# Designing a minibinder against a DUF1579 domain

The surface this binder covers is made mostly of loops, rich in aspartate and arginine, beside a few strand residues that include a small hydrophobic patch. It belongs to a DUF1579 domain-containing protein from Actinomycetota, and the binder is a helical miniprotein of 78 residues. All structures and binding outcomes here come from calculation, not experiment.

Target: MTAAGTDAFDFLHGRWQVHNRKLRDVTDPGCHDWVDFDATSEVRPVQHGLGNVDLMEVPDPPDGPPFEGLSLRLYDPTSGTWRIWWSSTRAPGRLDPPVVGRFTSDRGVFDCADVLGGRPVLVRFEWRADPDTPLWQQSFSFDDGASWTPNWTMSFSRVAGSAQPDRRPVRAG

Starting binder: DDDEYRRYRDRIERMLRQSAGDPDAQRAVRLLLDYFDNGTFDEDEFERLLRDTRFSSYFYDVLQSLAYFLDQREEEER

This is the structural model for those sequences.
Amino acid sequence: MTAAGTDAFDFLHGRWQVHNRKLRDVTDPGCHDWVDFDATSEVRPVQHGLGNVDLMEVPDPPDGPPFEGLSLRLYDPTSGTWRIWWSSTRAPGRLDPPVVGRFTSDRGVFDCADVLGGRPVLVRFEWRADPDTPLWQQSFSFDDGASWTPNWTMSFSRVAGSAQPDRRPVRAG
Amino acid sequence: DDDEYRRYRDRIERMLRQSAGDPDAQRAVRLLLDYFDNGTFDEDEFERLLRDTRFSSYFYDVLQSLAYFLDQREEEER
Repeated sequence: MTAAGTDAFDFLHGRWQVHNRKLRDVTDPGCHDWVDFDATSEVRPVQHGLGNVDLMEVPDPPDGPPFEGLSLRLYDPTSGTWRIWWSSTRAPGRLDPPVVGRFTSDRGVFDCADVLGGRPVLVRFEWRADPDTPLWQQSFSFDDGASWTPNWTMSFSRVAGSAQPDRRPVRAG
Repeated sequence: DDDEYRRYRDRIERMLRQSAGDPDAQRAVRLLLDYFDNGTFDEDEFERLLRDTRFSSYFYDVLQSLAYFLDQREEEER
């Protein structure tokens, strides 16, 4: 039996320069102040191709000291969905609840619920699976999904000379 | 900058109103407001709240971003 959907994030394997465009305060629906900053990302397959790990370095963020972000993406073959967790050095020892979703064609949509200091919100990640210039966007809904406000984009450019890692796991030794 | 100061102050007040149903969020935001208005900051309590409360990472991040802004402003004023 072929594990459907396990290759959905293969486009993202390798090393990337990432341009971020983000609202200064994603938790404020009245914020219109966009800031730009750059990051680097390295994405490697793990768990025999059932997942990947993404290490993102942000050396000069607009709102704090340098940080490293970690994304863990795992495929669940039972549901045919992916879960995406985030952790960072800004909140060490913590792992957020995952967004859950899947790709349809080249568009991946992943959702979760959250609470922002007592205020309920829906969180959406959207991926565009382009092998050369993939795109990620975050949107929030403050009205239970009736409308969505984009608040963060990541535009990826592959690092010159980098090769996509082999999906097969590295054997010990 | 007076415009940037007013933006951050208004943002903290909005956060206070938006967190009315969450006492831990209210307390964290009030600590920042006291820092903003009076330069008085109980950093130990702020850090304990952030460590011990299971805030959303988005809420946690905006609290940290505001604290960072206030620290930077204070350094520039010296």

At the start, the binder's helix 1 faces target Asp25 and Asp28, and helix 4 runs from target Leu116 and Phe140 to the loop around Asp63. Each step mutates the parent, the best design so far, and is compared with it.

## The loop before helix 4

Step 1 is F55L/S56F. Binder Phe55 only grazes target Arg94, while binder Ser56 hydrogen-bonds to target Asp114. Predicted affinity falls sharply, and no reliable pose emerges. Phenylalanine cannot replace the serine's hydrogen bond, but either mutation could be responsible.

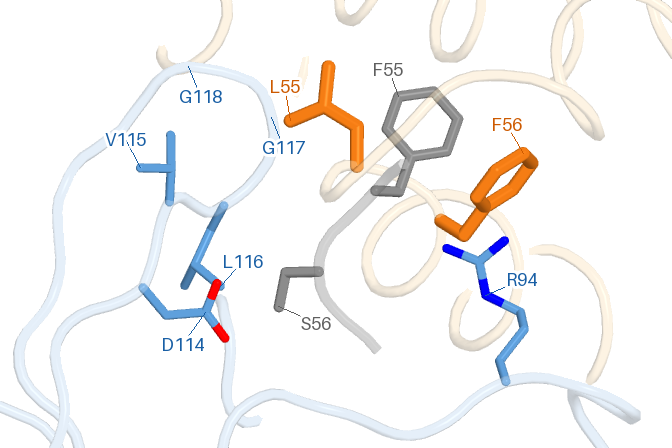
F55L/S56F overlaid on the parent's pose near target Arg94 and Asp114, with old side chains gray, new ones orange and target residues blue. In every panel, a dashed line is a polar contact in that particular model; the discussion ignores those that don't recur across predictions.

Step 2 makes F55H alone, changing the ring that brushes target Arg94. The calculation strongly disfavors it, again without settling on a pose. So faint a contact does not explain the result; phenylalanine may instead support the shape of the binder's loop.

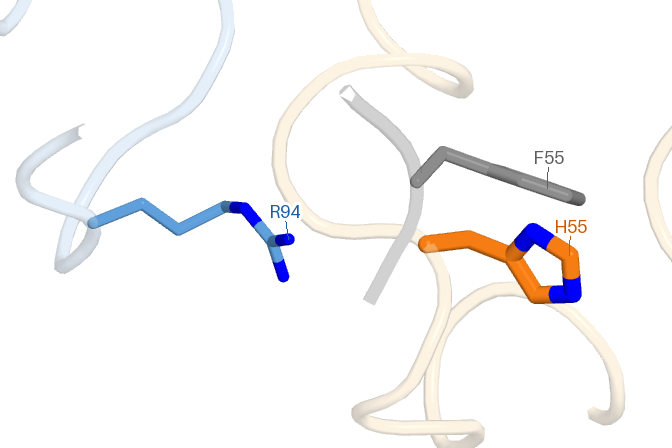
F55H overlaid on the parent's pose beside target Arg94.

## Helices 1 and 4 across the site

Step 3 is Q18R/Y58N. Binder Gln18 lies loosely against target Thr27, Pro29, Gly117 and Arg119. Binder Tyr58 rests on target Val26, Leu116, Val123, Gln138 and Phe140, and hydrogen-bonds to Gln138. Computed binding goes up, and this becomes the parent.

The binder's new Arg18 forms salt bridges with target Asp25 and Asp28 and hydrogen-bonds to Thr27, despite the nearby positive charge of target Arg119. Binder Asn58 gives up most of the tyrosine's packing, but keeps target Phe140 and gains a hydrogen bond to Asp114. Both plausibly suit the acidic surface, though their contributions cannot be separated.

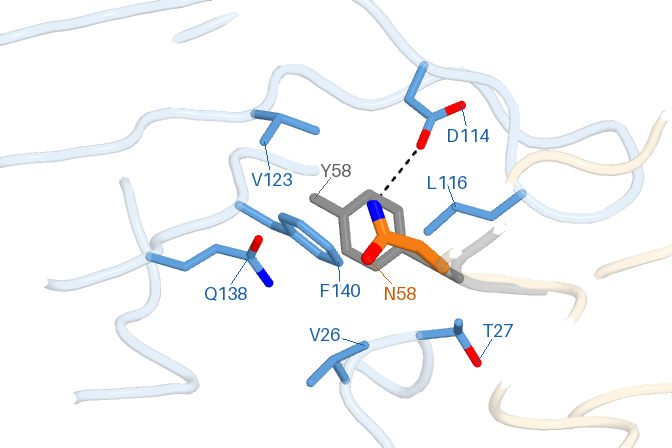
Y58N among target Val26, Asp114, Leu116, Gln138 and Phe140.

Step 4, Q64W, replaces a binder glutamine that just reaches target Arg90. The variant ranks worse. The tryptophan lies on target Gly64 and Pro65, but binder Asn58 loses its bond to target Asp114, and binder Val62 leaves target Thr27. The large ring may shift helix 4 at a cost that outweighs the added packing.

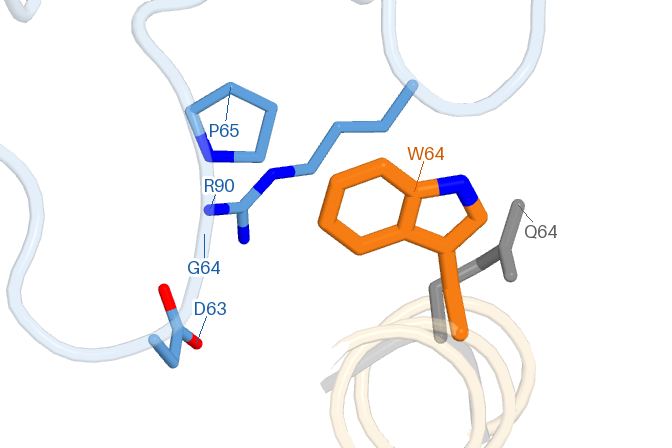
Q64W beside target Asp63, Gly64, Pro65 and Arg90.

Step 5 is R51H/Y60F. Binder Arg51 has marginal contact with target Arg94, and binder Tyr60 sits against target Ala91 and Arg94. Predicted affinity is essentially unchanged, so the parent stays. Binder His51 makes a backbone hydrogen bond with target Arg94, and binder Phe60 rests on target Arg90 and Ala91. The tyrosine hydroxyl appears dispensable here.

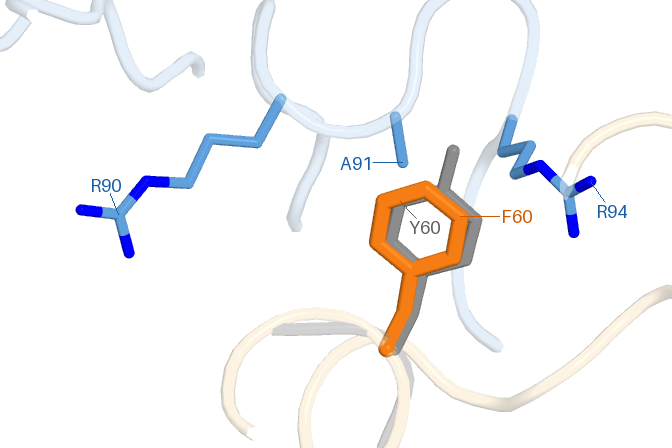
Y60F next to target Arg90, Ala91 and Arg94.

Step 6 is R11S/S65D. Binder Arg11 lies against the similarly charged target Arg24, and binder Ser65 against target Asp63. The modelled interaction gets much weaker, with no dependable pose. The pair removes a positive charge and adds a negative one opposite an aspartate-rich surface, which may account for the loss.

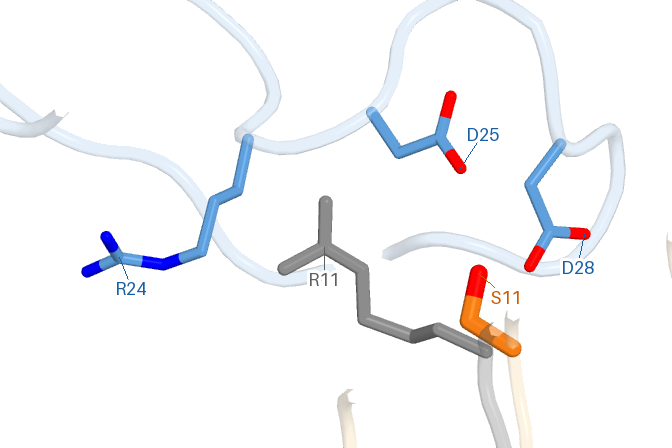
R11S overlaid on the parent's pose near target Arg24, Asp25 and Asp28.

## Contacts along the target's Asp114 strand

Step 7 is D22E/S56F. Binder Asp22 sits on target Gly117 and Gly118, hydrogen-bonding to the Gly118 backbone, while binder Ser56 bonds to target Asp114. Computed binding drops steeply, and the binder's placement becomes uncertain. A longer glutamate may fit the glycine turn poorly, and phenylalanine may crowd the strand. S56F is shared with step 1, which makes it a suspect without isolating it.

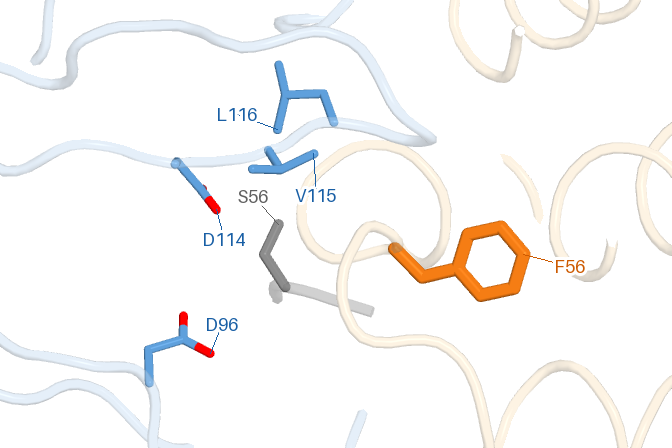
S56F overlaid on the parent's pose near target Asp96, Asp114 and Leu116.

Step 8, S56A/S65A, removes the hydroxyls from the binder serines that meet target Asp114 and Asp63, respectively. It ranks far worse and yields no trustworthy pose. Alanine adds no bulk, so crowding is an unlikely cause. Every replacement of binder Ser56 removes its hydrogen-bonding group, suggesting that the bond matters, although each comes with a second mutation.

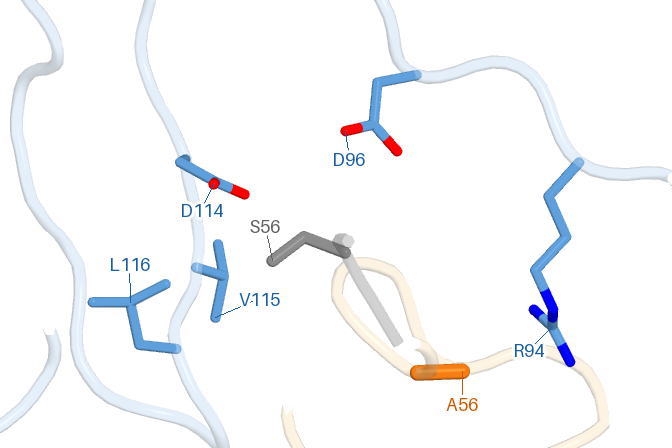
S56A overlaid on the parent's pose near target Asp96 and Asp114.

## Helix 4 and the preceding loop

Step 9, L66N, changes a binder leucine with no consistent target contact. Predicted affinity rises, and the mutation is carried forward. The asparagine makes no lasting contact either. Elsewhere, binder Arg11 gains a salt bridge with target Asp33, and binder Val62 leaves target Thr27. A subtle repositioning of the helices is possible, but the contacts offer no direct explanation.

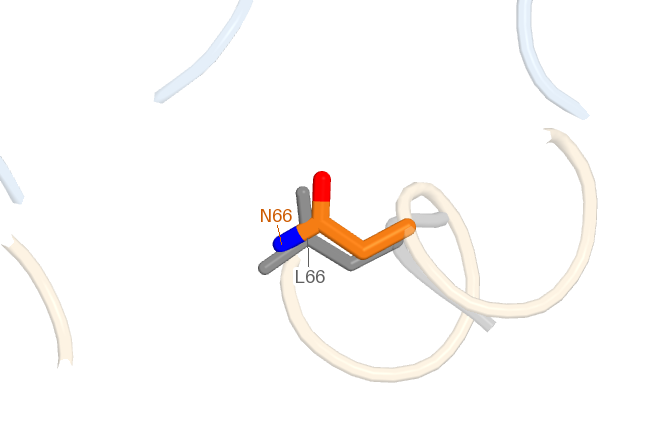
L66N, with no target residue close enough to be drawn.

Step 10, R54N, replaces a binder arginine close to the positive charge of target Arg94. Computed binding holds about level, and the parent is retained. The asparagine only skims target Arg94, so the repulsion it removes probably costs little.

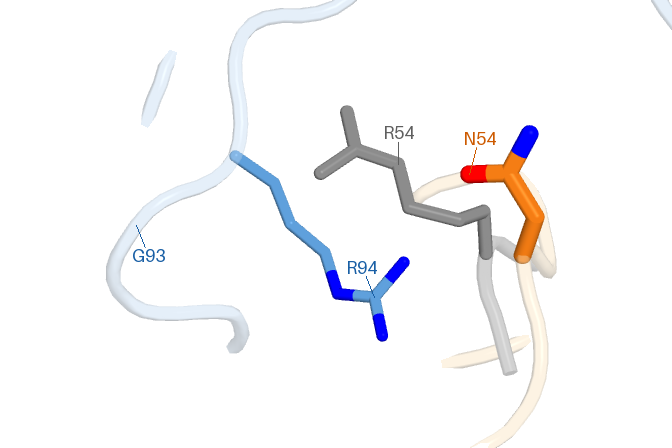
R54N beside target Gly93 and Arg94.

Step 11 is Q64E/S65W. Binder Gln64 grazes target Arg90, and binder Ser65 lies against target Asp63. The pair is heavily disfavored by the calculation. The glutamate makes only glancing contact with target Asp63 and Arg90, while the tryptophan rests on Asp63. Binder Arg51 gains a backbone bond to target Arg94, but binder Asn58 loses its bond to target Asp114. As in step 4, a tryptophan here may displace helix 4, though the added negative charge could also contribute.

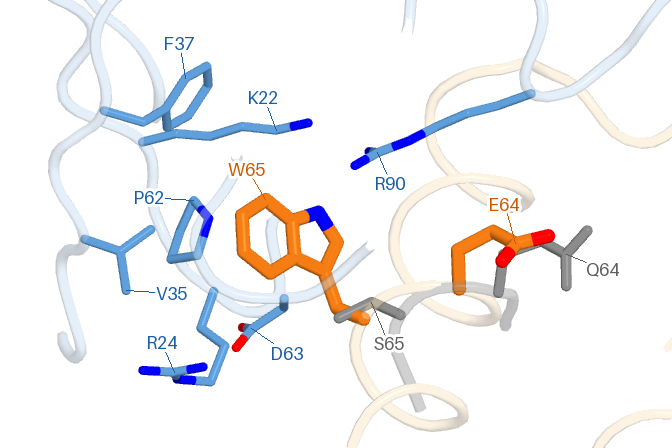
Q64E/S65W near target Arg24, Asp63 and Arg90.

## The target's Asp28 and Asp63 loops

Step 12 is R11L/R14Y. Binder Arg11 touches target Arg24 and forms a salt bridge with Asp33, while binder Arg14 pairs with target Asp28. The modelled interaction weakens. The leucine scarcely reaches target Asp28, and the tyrosine lies against it without a compensating charge. Both salt bridges vanish, as does the one from binder Arg18 to target Asp28. Neutral side chains seem a poor match for this acidic loop.

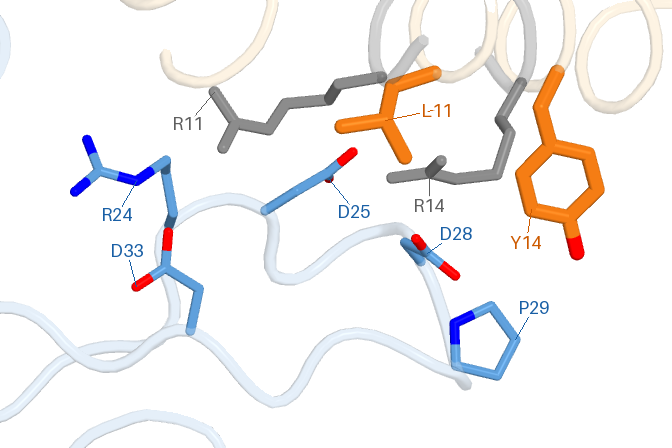
R11L/R14Y facing target Arg24, Asp25, Asp28 and Asp33.

Step 13 is Y60F/S65N. Binder Tyr60 contacts target Ala91 and Arg94, and binder Ser65 contacts target Asp63. The variant ranks about the same and is not kept. The phenylalanine stays on target Ala91, and the asparagine stays on target Asp63 while hydrogen-bonding to Arg90. Binder Tyr8 also gains a hydrogen bond to target Asp63. These conservative changes appear tolerated, but the extra bonds bring no net predicted gain.

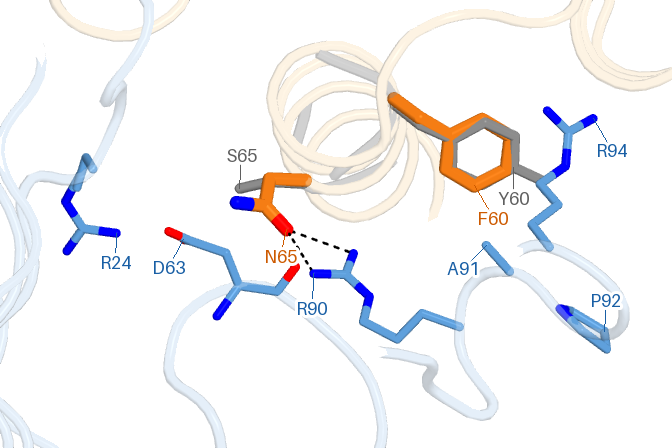
Y60F/S65N near target Asp63, Arg90, Ala91 and Arg94.

Step 14, Y8R, replaces a binder tyrosine in light contact with target Arg24. The calculation favors it, and it becomes the parent. The arginine lies against target Arg24 and forms a salt bridge with Asp63. Binder Glu4 now pairs with target Arg24, although it is also near Asp63, and binder Arg7 reaches target Asp33. Binder Arg18 loses its bonds to target Asp25 and Thr27. The new charge network likely outweighs those losses and the nearby like charges.

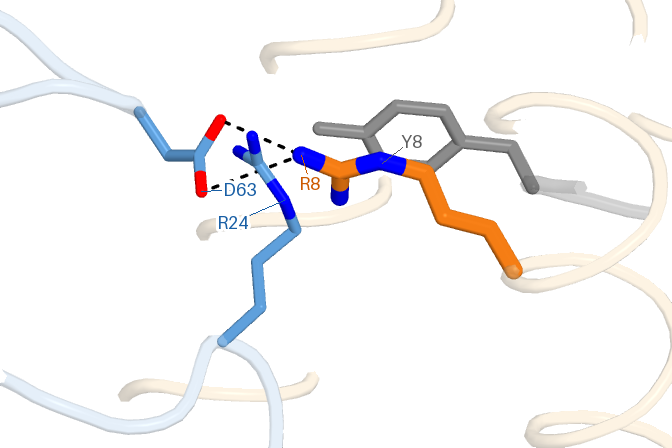
Y8R beside target Arg24 and Asp63.

Step 15 makes S65D, where the binder serine now hydrogen-bonds to target Asp63. Predicted affinity hardly moves, and the parent stands. The aspartate sits near the negative charge of target Asp63 but forms a salt bridge with Arg90, effects that may cancel. This points toward R11S as the trouble in step 6, though the parent has changed since then.

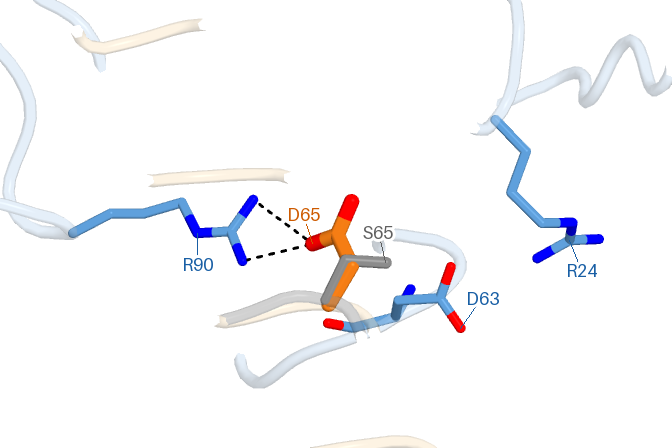
S65D near target Arg24, Asp63 and Arg90.

## The whole interface

The best design comes from step 14 and carries Y8R/Q18R/Y58N/L66N. Its computed binding is far better than that of the starting binder, and its interface is predicted with confidence.

Final binder: DDDEYRRRRDRIERMLRRSAGDPDAQRAVRLLLDYFDNGTFDEDEFERLLRDTRFSSNFYDVLQSNAYFLDQREEEER

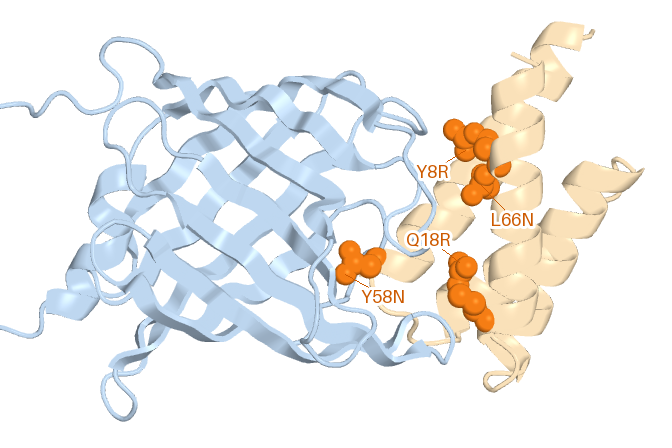
The final complex, with the target pale blue, the binder pale orange and side chains that differ from the start as orange spheres.

The predictions favor a positively charged helix 1. Binder Arg7, Arg11, Arg14 and Arg18 together engage target Asp25, Asp28 and Asp33, while binder Arg8 and Glu4 pair with target Asp63 and Arg24, respectively. At target Asp114, the preferred design offers small hydrogen-bonding side chains, binder Ser56 and Asn58. Binder Ser57 bonds to target Asp96, and binder Phe59 and Tyr68 cover target Leu116 and Pro65, although these three positions are untested.

The calculations also favor keeping phenylalanine at binder position 55 and asparagine at 66, despite their limited direct contact. Binder position 60 accepts tyrosine or phenylalanine, and 65 accepts serine, asparagine or aspartate in suitable backgrounds. The changes to avoid, on these predictions, are stripping arginines from helix 1, replacing binder Ser56 with a nonpolar residue, and placing tryptophan at binder position 64 or, with less certainty, 65.